User: The target is a CBS domain-containing protein from a Saprospiraceae bacterium.

Target sequence: MLSKTPISQIMTKDVVVLDINDNLTEAERVFGNRSLRHAPVLDNGQVVGMLSLVDLRRNLQVDDQPEAFMRASRVGDLMTPDPVSVQVNASVLEVASIFTGDDFHAIPVLEGDRIAGIVSTTDIIKFLIDSDREGD

Starting binder: NKKKKIKKIKEELEEVKEEFYELAEENPEILDDDDVNKLFRLFERFLEEYEESGGSDGSDALLEILEIMLGLMKKAVEELKEEAEVEQ

Model: All structures and binding effects here are predictions, not measurements, and may be mistaken.

User: The first trial combines R41F, L72F and E79D. Does it bind better or worse than the starting design?

Model: Far worse; predicted binding drops sharply. Originally, R41 in binder helix 2 forms a salt bridge with target D132. In helix 3, L72 packs against target A96, F99 and I124, while E79 hydrogen-bonds to target H38 and leans on H105. The variant cannot be placed reliably, and no single replacement can be blamed.

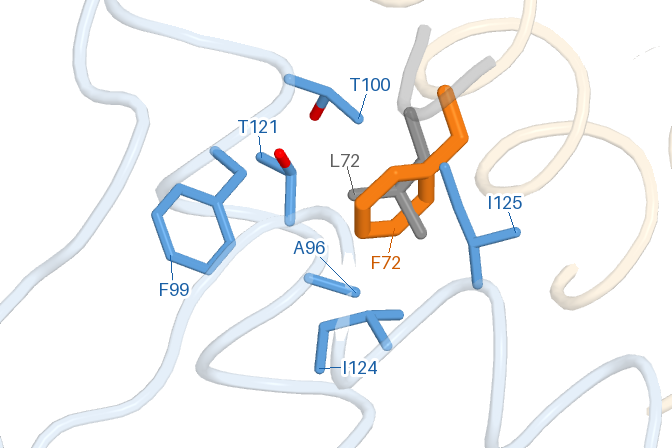
L72F near target A96, F99 and I124, with the old side chain gray, the new one orange and target residues blue. In every panel, a dashed line is a polar contact in that particular model; the description keeps to bonds found in a majority of the models.

User: How does L72K alone compare in affinity with the incumbent, the best design so far?

Model: It falls far short in the prediction, with no dependable docking position. Lysine brings a charge to the nonpolar target patch around F99, where burying it is probably costly.

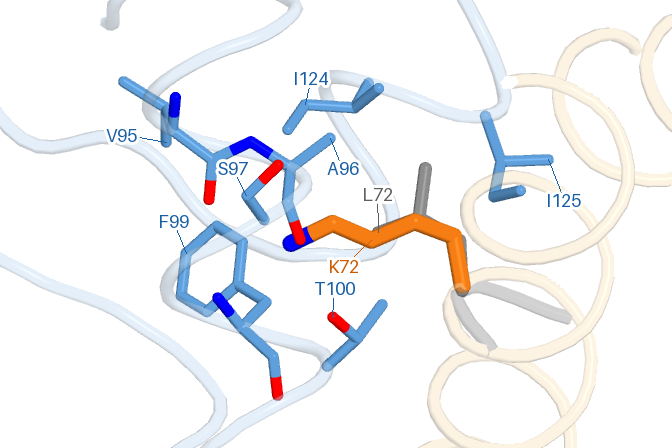
L72K laid onto the earlier design's pose, near target A96, F99 and I124.

User: Do R45Y, E79S and E83D together push affinity up or down?

Model: Far down, as modelled. R45 in helix 2 normally pairs with target D132, E79 with target H38, and E83 in helix 3 with target R37. Removing or shortening these charged side chains may disrupt those pairings, but the variant's placement is too uncertain to tell.

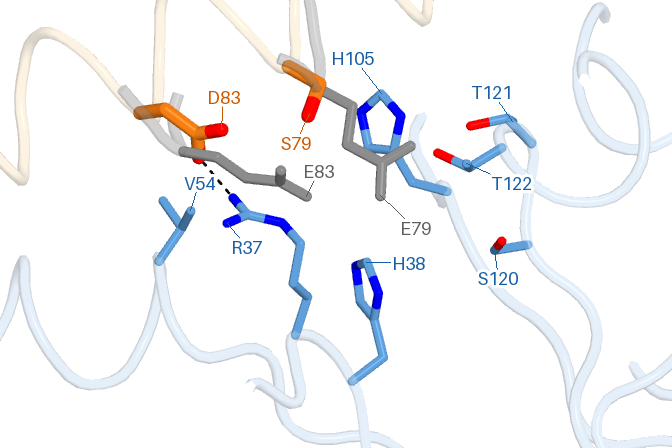
E79S and E83D near target R37, H38 and H105.

User: Does the K8E, E64Q, K75L variant bind better or worse?

Model: Better; predicted binding improves, and it becomes the incumbent. Position 8 in helix 1 stays off the interface, and Q64 in helix 3 grazes target S97. Further along, K75 gives up a salt bridge to target D103 and a hydrogen bond to the D102 backbone, while leucine packs against F99, H105 and T121. Binder loop residues I30 and L31 also reach target K126. The added packing may help, though the replacements share the credit.

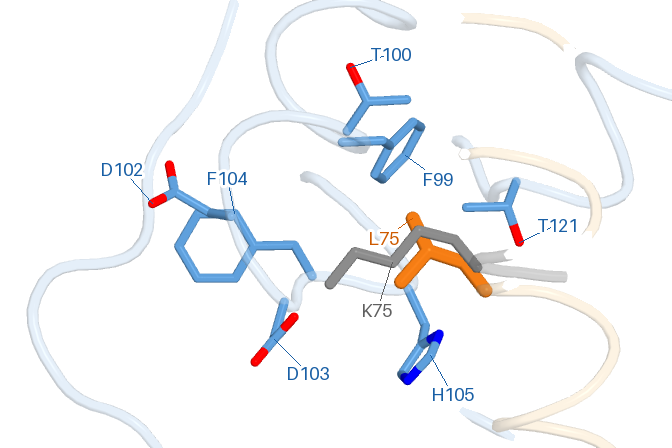
K75L near target F99, D103, H105 and T121.

User: How does R45V, E79D, E83Q compare with this new incumbent?

Model: It is predicted to fall far short. Valine and glutamine cannot form the salt bridges to target D132 and R37, and aspartate has less reach toward H38. With no trustworthy model of the complex, their separate effects are unknown.

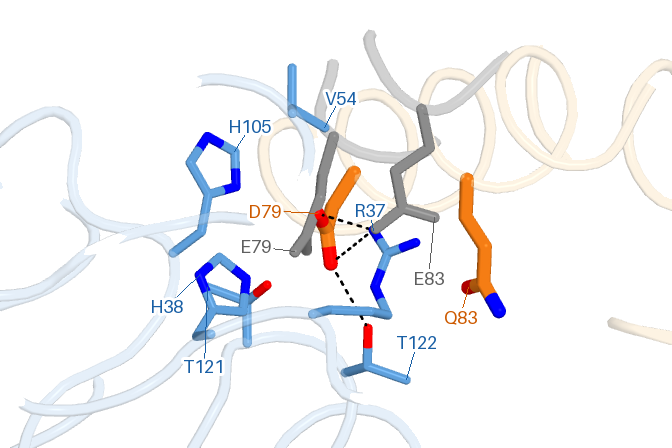
E79D and E83Q near target R37, H38 and H105.

User: Does E83D by itself move affinity up or down?

Model: Down, in the prediction. Aspartate keeps the salt bridge and packing with target R37, but binder I30 and L31 lose their contacts with R37 and K126. The shorter side chain might shift how the binder sits, though that is only an inference.

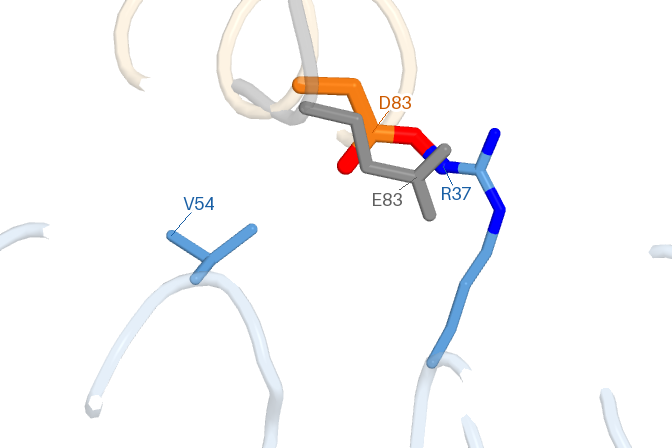
E83D near target R37 and V54.

User: Is R45H a better or worse binder?

Model: Worse; computed binding drops. Arginine forms a salt bridge with target D132, whereas histidine, shorter and mostly neutral, makes no lasting contact. A long, positive side chain seems to matter here.

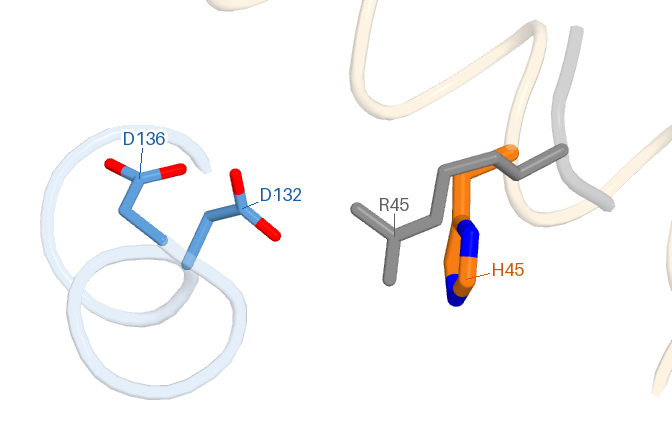
R45H near target D132 and D136.

User: How does E83Y compare with the incumbent?

Model: It matches it closely in predicted affinity. Tyrosine abandons target R37 and only brushes V54, so that salt bridge appears dispensable. The same loop contacts disappear as with E83D, so their loss alone does not explain aspartate's drop. The incumbent keeps E83.

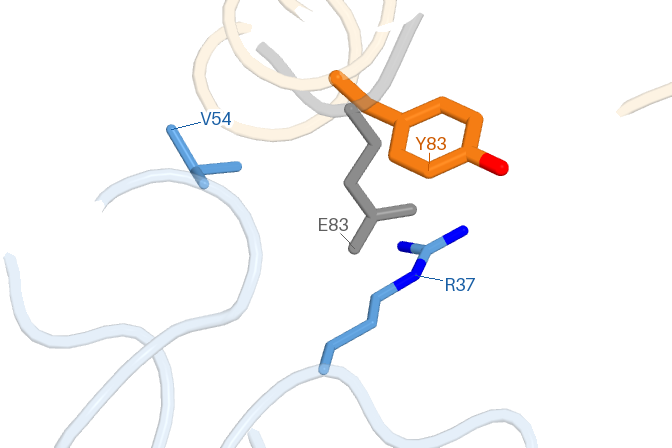
E83Y near target R37 and V54.

User: Does L80E push affinity up or down?

Model: Up, as modelled, and it is carried forward. Neither side chain at this helix 3 position holds a target contact. Elsewhere, binder F20 gains packing on target I125, I30 moves from target R37 to T122, and E82 loses a salt bridge to target R58. The benefit is presumably indirect, perhaps a resettling of the helices.

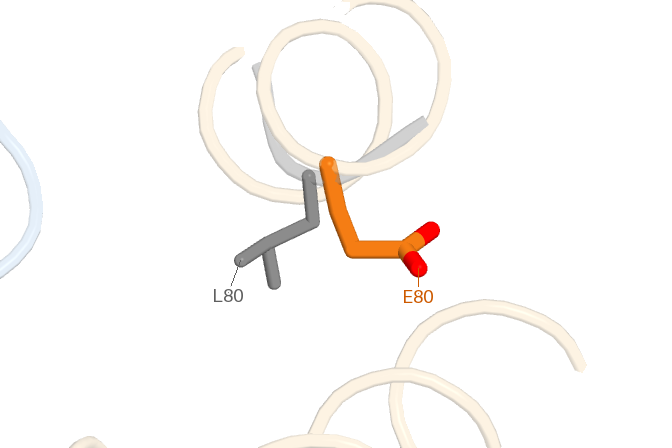
L80E, with no target residue close enough to be drawn.

User: Does F20A bind better or worse?

Model: Worse; expected binding drops. The F20 ring in helix 1 rests on target I125, which alanine is too small to reach. Binder V86 also loses contact with target R58 and Q61, while D35 gains packing on I129. The ring's hydrophobic contact probably contributes.

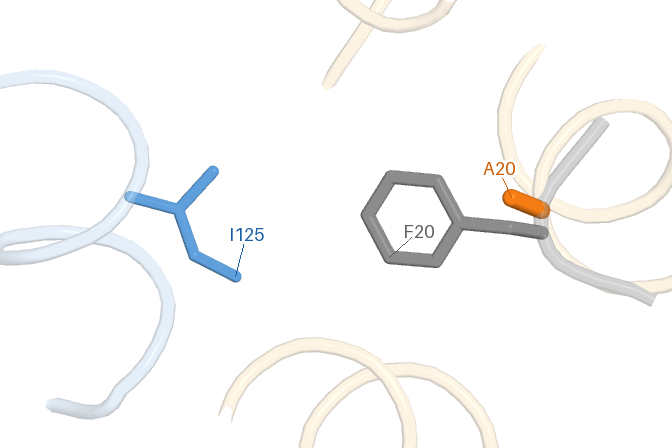
F20A near target I125.

User: How does R41E compare?

Model: Its predicted affinity is about the same, so it is not adopted. In this incumbent, R41 no longer has its original salt bridge to target D132, and glutamate finds no partner either. That probably explains why charge reversal is tolerated, although binder L42 loses its packing on D132.

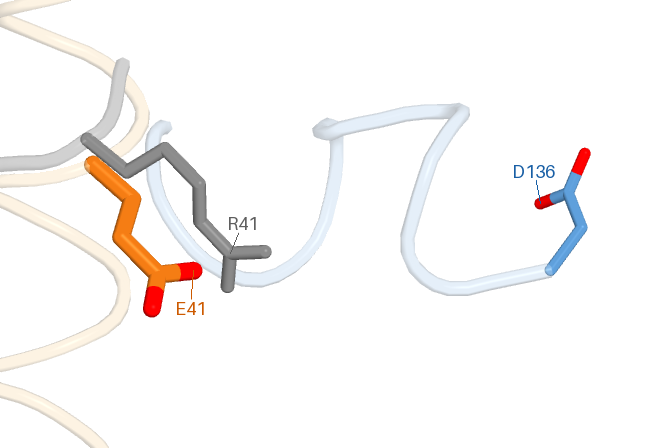
R41E near target D136.

User: Does L75N take affinity up or down?

Model: Up, in the prediction, making it the incumbent. Leucine packs against target F99, D103, H105 and T121. Asparagine keeps the T121 packing and a backbone hydrogen bond with H105, and adds hydrogen bonds to the target backbone at F99, D102 and F104, as well as to H105 and T121. Its compact amide both donates and accepts hydrogen bonds, which likely suits this loop's polar groups better than a hydrocarbon does.

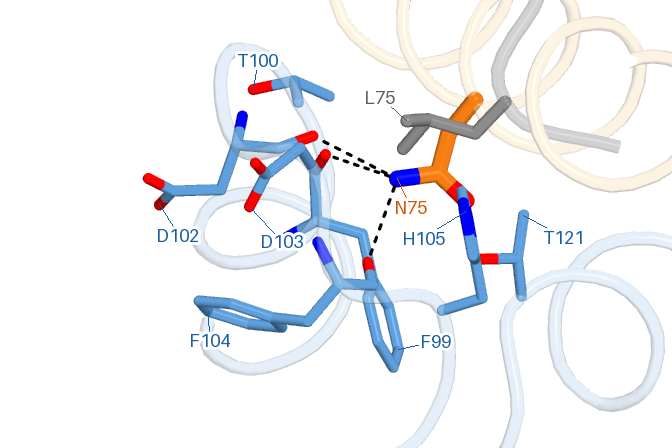
L75N near target F99, D102, F104, H105 and T121.

User: Does I68R bind better or worse?

Model: Far worse; predicted binding drops steeply. I68 in helix 3 packs against target L93. Arginine keeps that contact, reaches A96 and hydrogen-bonds to S97, while binder F20 loses target I125. The added contacts do not explain the drop; a bulky charge may be unwelcome on this largely nonpolar surface.

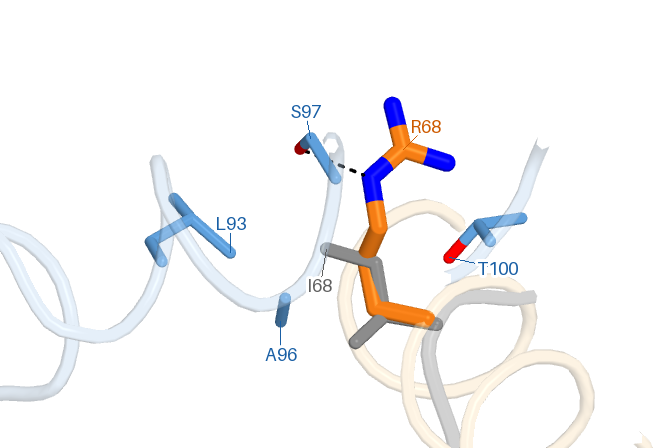
I68R near target L93, A96 and S97.

User: How does E82A compare with the incumbent?

Model: The two are closely matched, as computed, and E82 stays. Alanine still packs against target V54 but loses glutamate's hydrogen bond to H105, which binder N75 now packs against. That bond appears to add little.

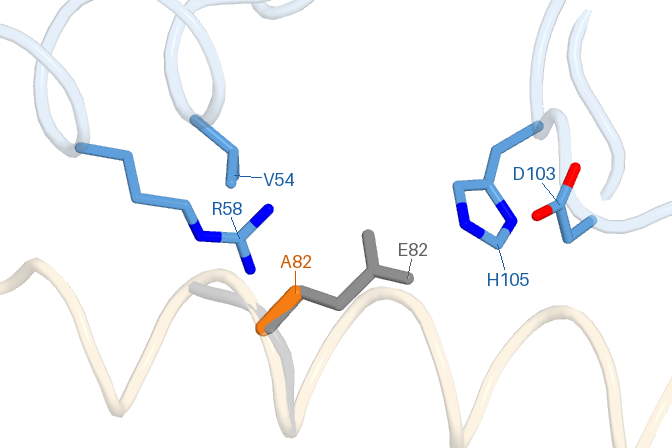
E82A near target V54 and H105.

User: Does E78R push affinity up or down?

Model: Neither direction, it seems from the prediction. E78 in helix 3 leans on target H105, whereas arginine hydrogen-bonds to the D102 backbone. The exchange looks even, and it is not kept.

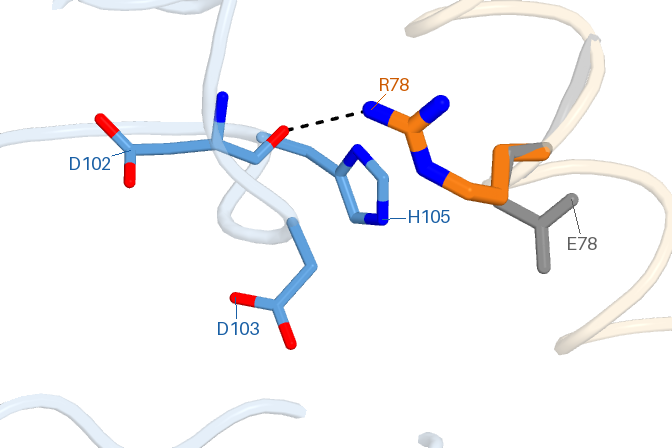
E78R near target D102, D103 and H105.

User: Is E82D better or worse?

Model: Neither; predicted binding is about the same, and the incumbent stands. Aspartate retains packing on target V54 and trades the H105 hydrogen bond for a salt bridge with R58. Exposed ion pairs compete with water, which may limit their value.

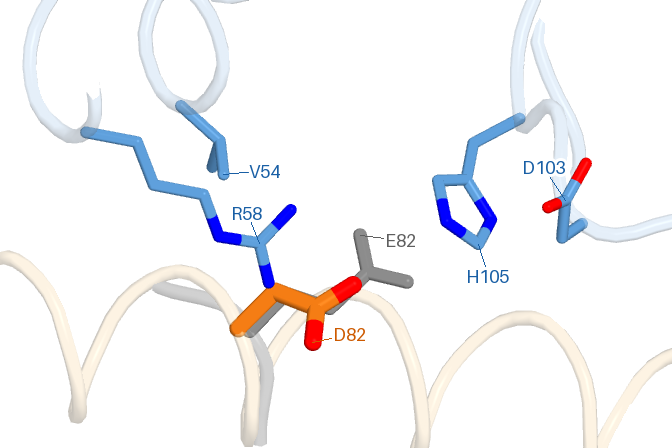
E82D near target V54, R58 and H105.

User: How does L72M compare?

Model: It falls far short in modelled affinity. Methionine retains leucine's contacts with target A96, F99, T121 and I124 and gains a backbone hydrogen bond with T100, but loses I125. Binder I30 and L31 also lose their packing on target T122, I125 and K126, despite gains elsewhere. Since methionine is also nonpolar, leucine's branched shape probably matters.

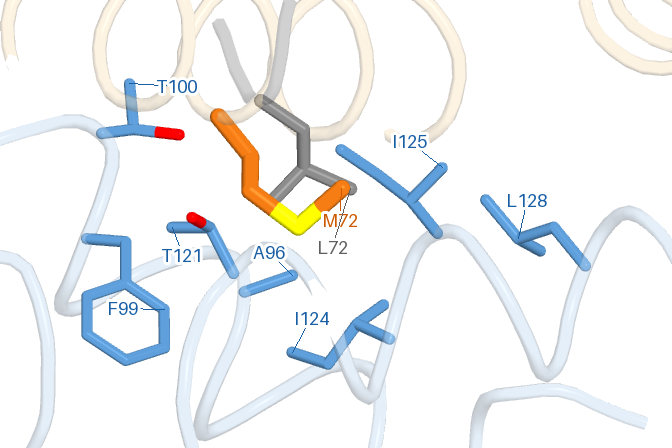
L72M near target A96, F99, I124 and I125.

User: Do D35I, R45K and Y50A send affinity up or down?

Model: Down, in the prediction. In helix 2, D35 only grazes target I129, while isoleucine packs against I125 and K126. K45 preserves the salt bridge to target D132, and position 50 stays off the interface. However, binder F20 loses target I125, and I30 loses T122 and K126. Isoleucine may displace them, but the replacements cannot be separated.

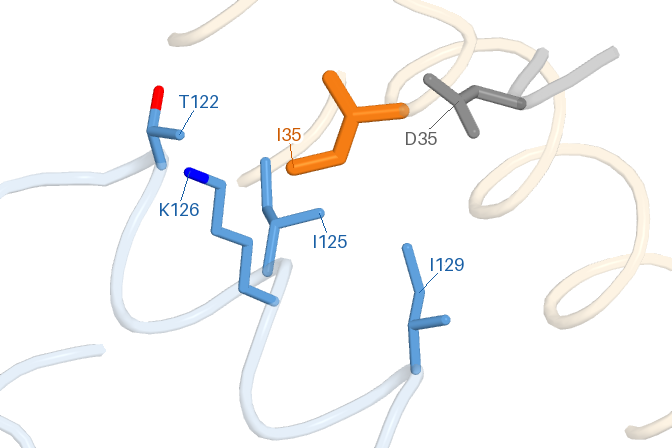
D35I near target I125, K126 and I129, with the old binder laid onto the new pose.

User: Does D35E bind better or worse?

Model: Neither; it is expected to bind about the same and is not adopted. The longer acid skims target K126 as well as I129, without forming a salt bridge.

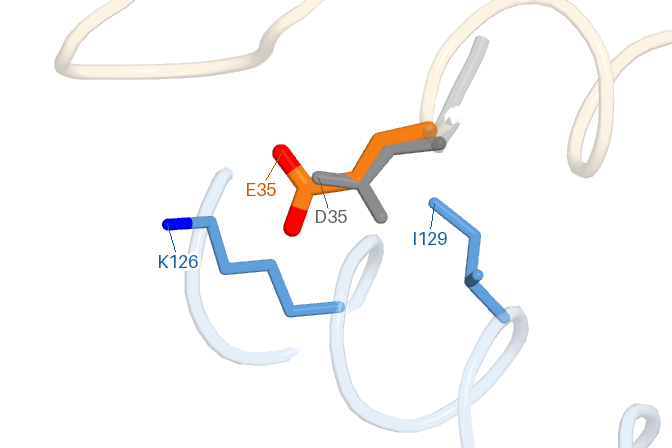
D35E near target K126 and I129.

User: Which design is best overall, and what does this target want?

Model: The best comes from the L75N trial. Relative to the start it carries K8E, E64Q, K75N and L80E, and it is predicted to bind far better, with a confidently modelled interface.

Final binder: NKKKKIKEIKEELEEVKEEFYELAEENPEILDDDDVNKLFRLFERFLEEYEESGGSDGSDALLQILEIMLGLMKNAVEEEKEEAEVEQ

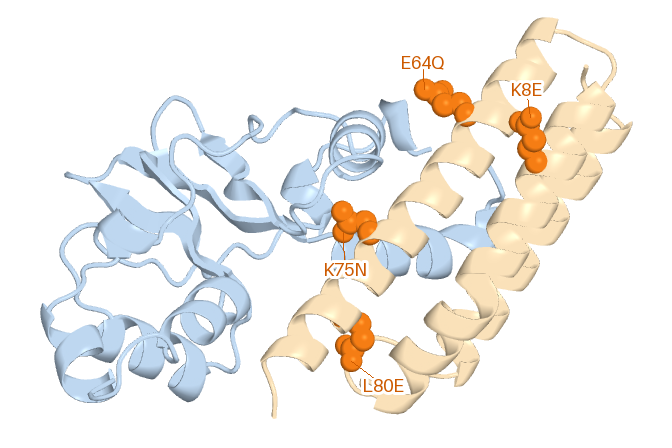
The final complex, with the target pale blue, the binder pale orange and side chains that differ from the start as orange spheres.

The predictions favor a closely fitted nonpolar center: binder L72 against target A96, F99, I124 and I125, I68 against target L93, and F20 against target I125. Beside it, they favor asparagine at binder position 75, hydrogen-bonding to the target's F99 to H105 stretch, and a long positive side chain at 45 facing target D132. Glutamate at 80 appears to help indirectly. Binder E79 engages target R37, H38 and H105, but is never replaced alone, so its importance is uncertain.

Binder positions 41, 78 and 82 tolerate the replacements tried, 35 accepts either acid, and 83 accepts tyrosine but not aspartate. The predictions argue against positive charge at 68 or 72, methionine at 72, alanine at 20 and histidine at 45.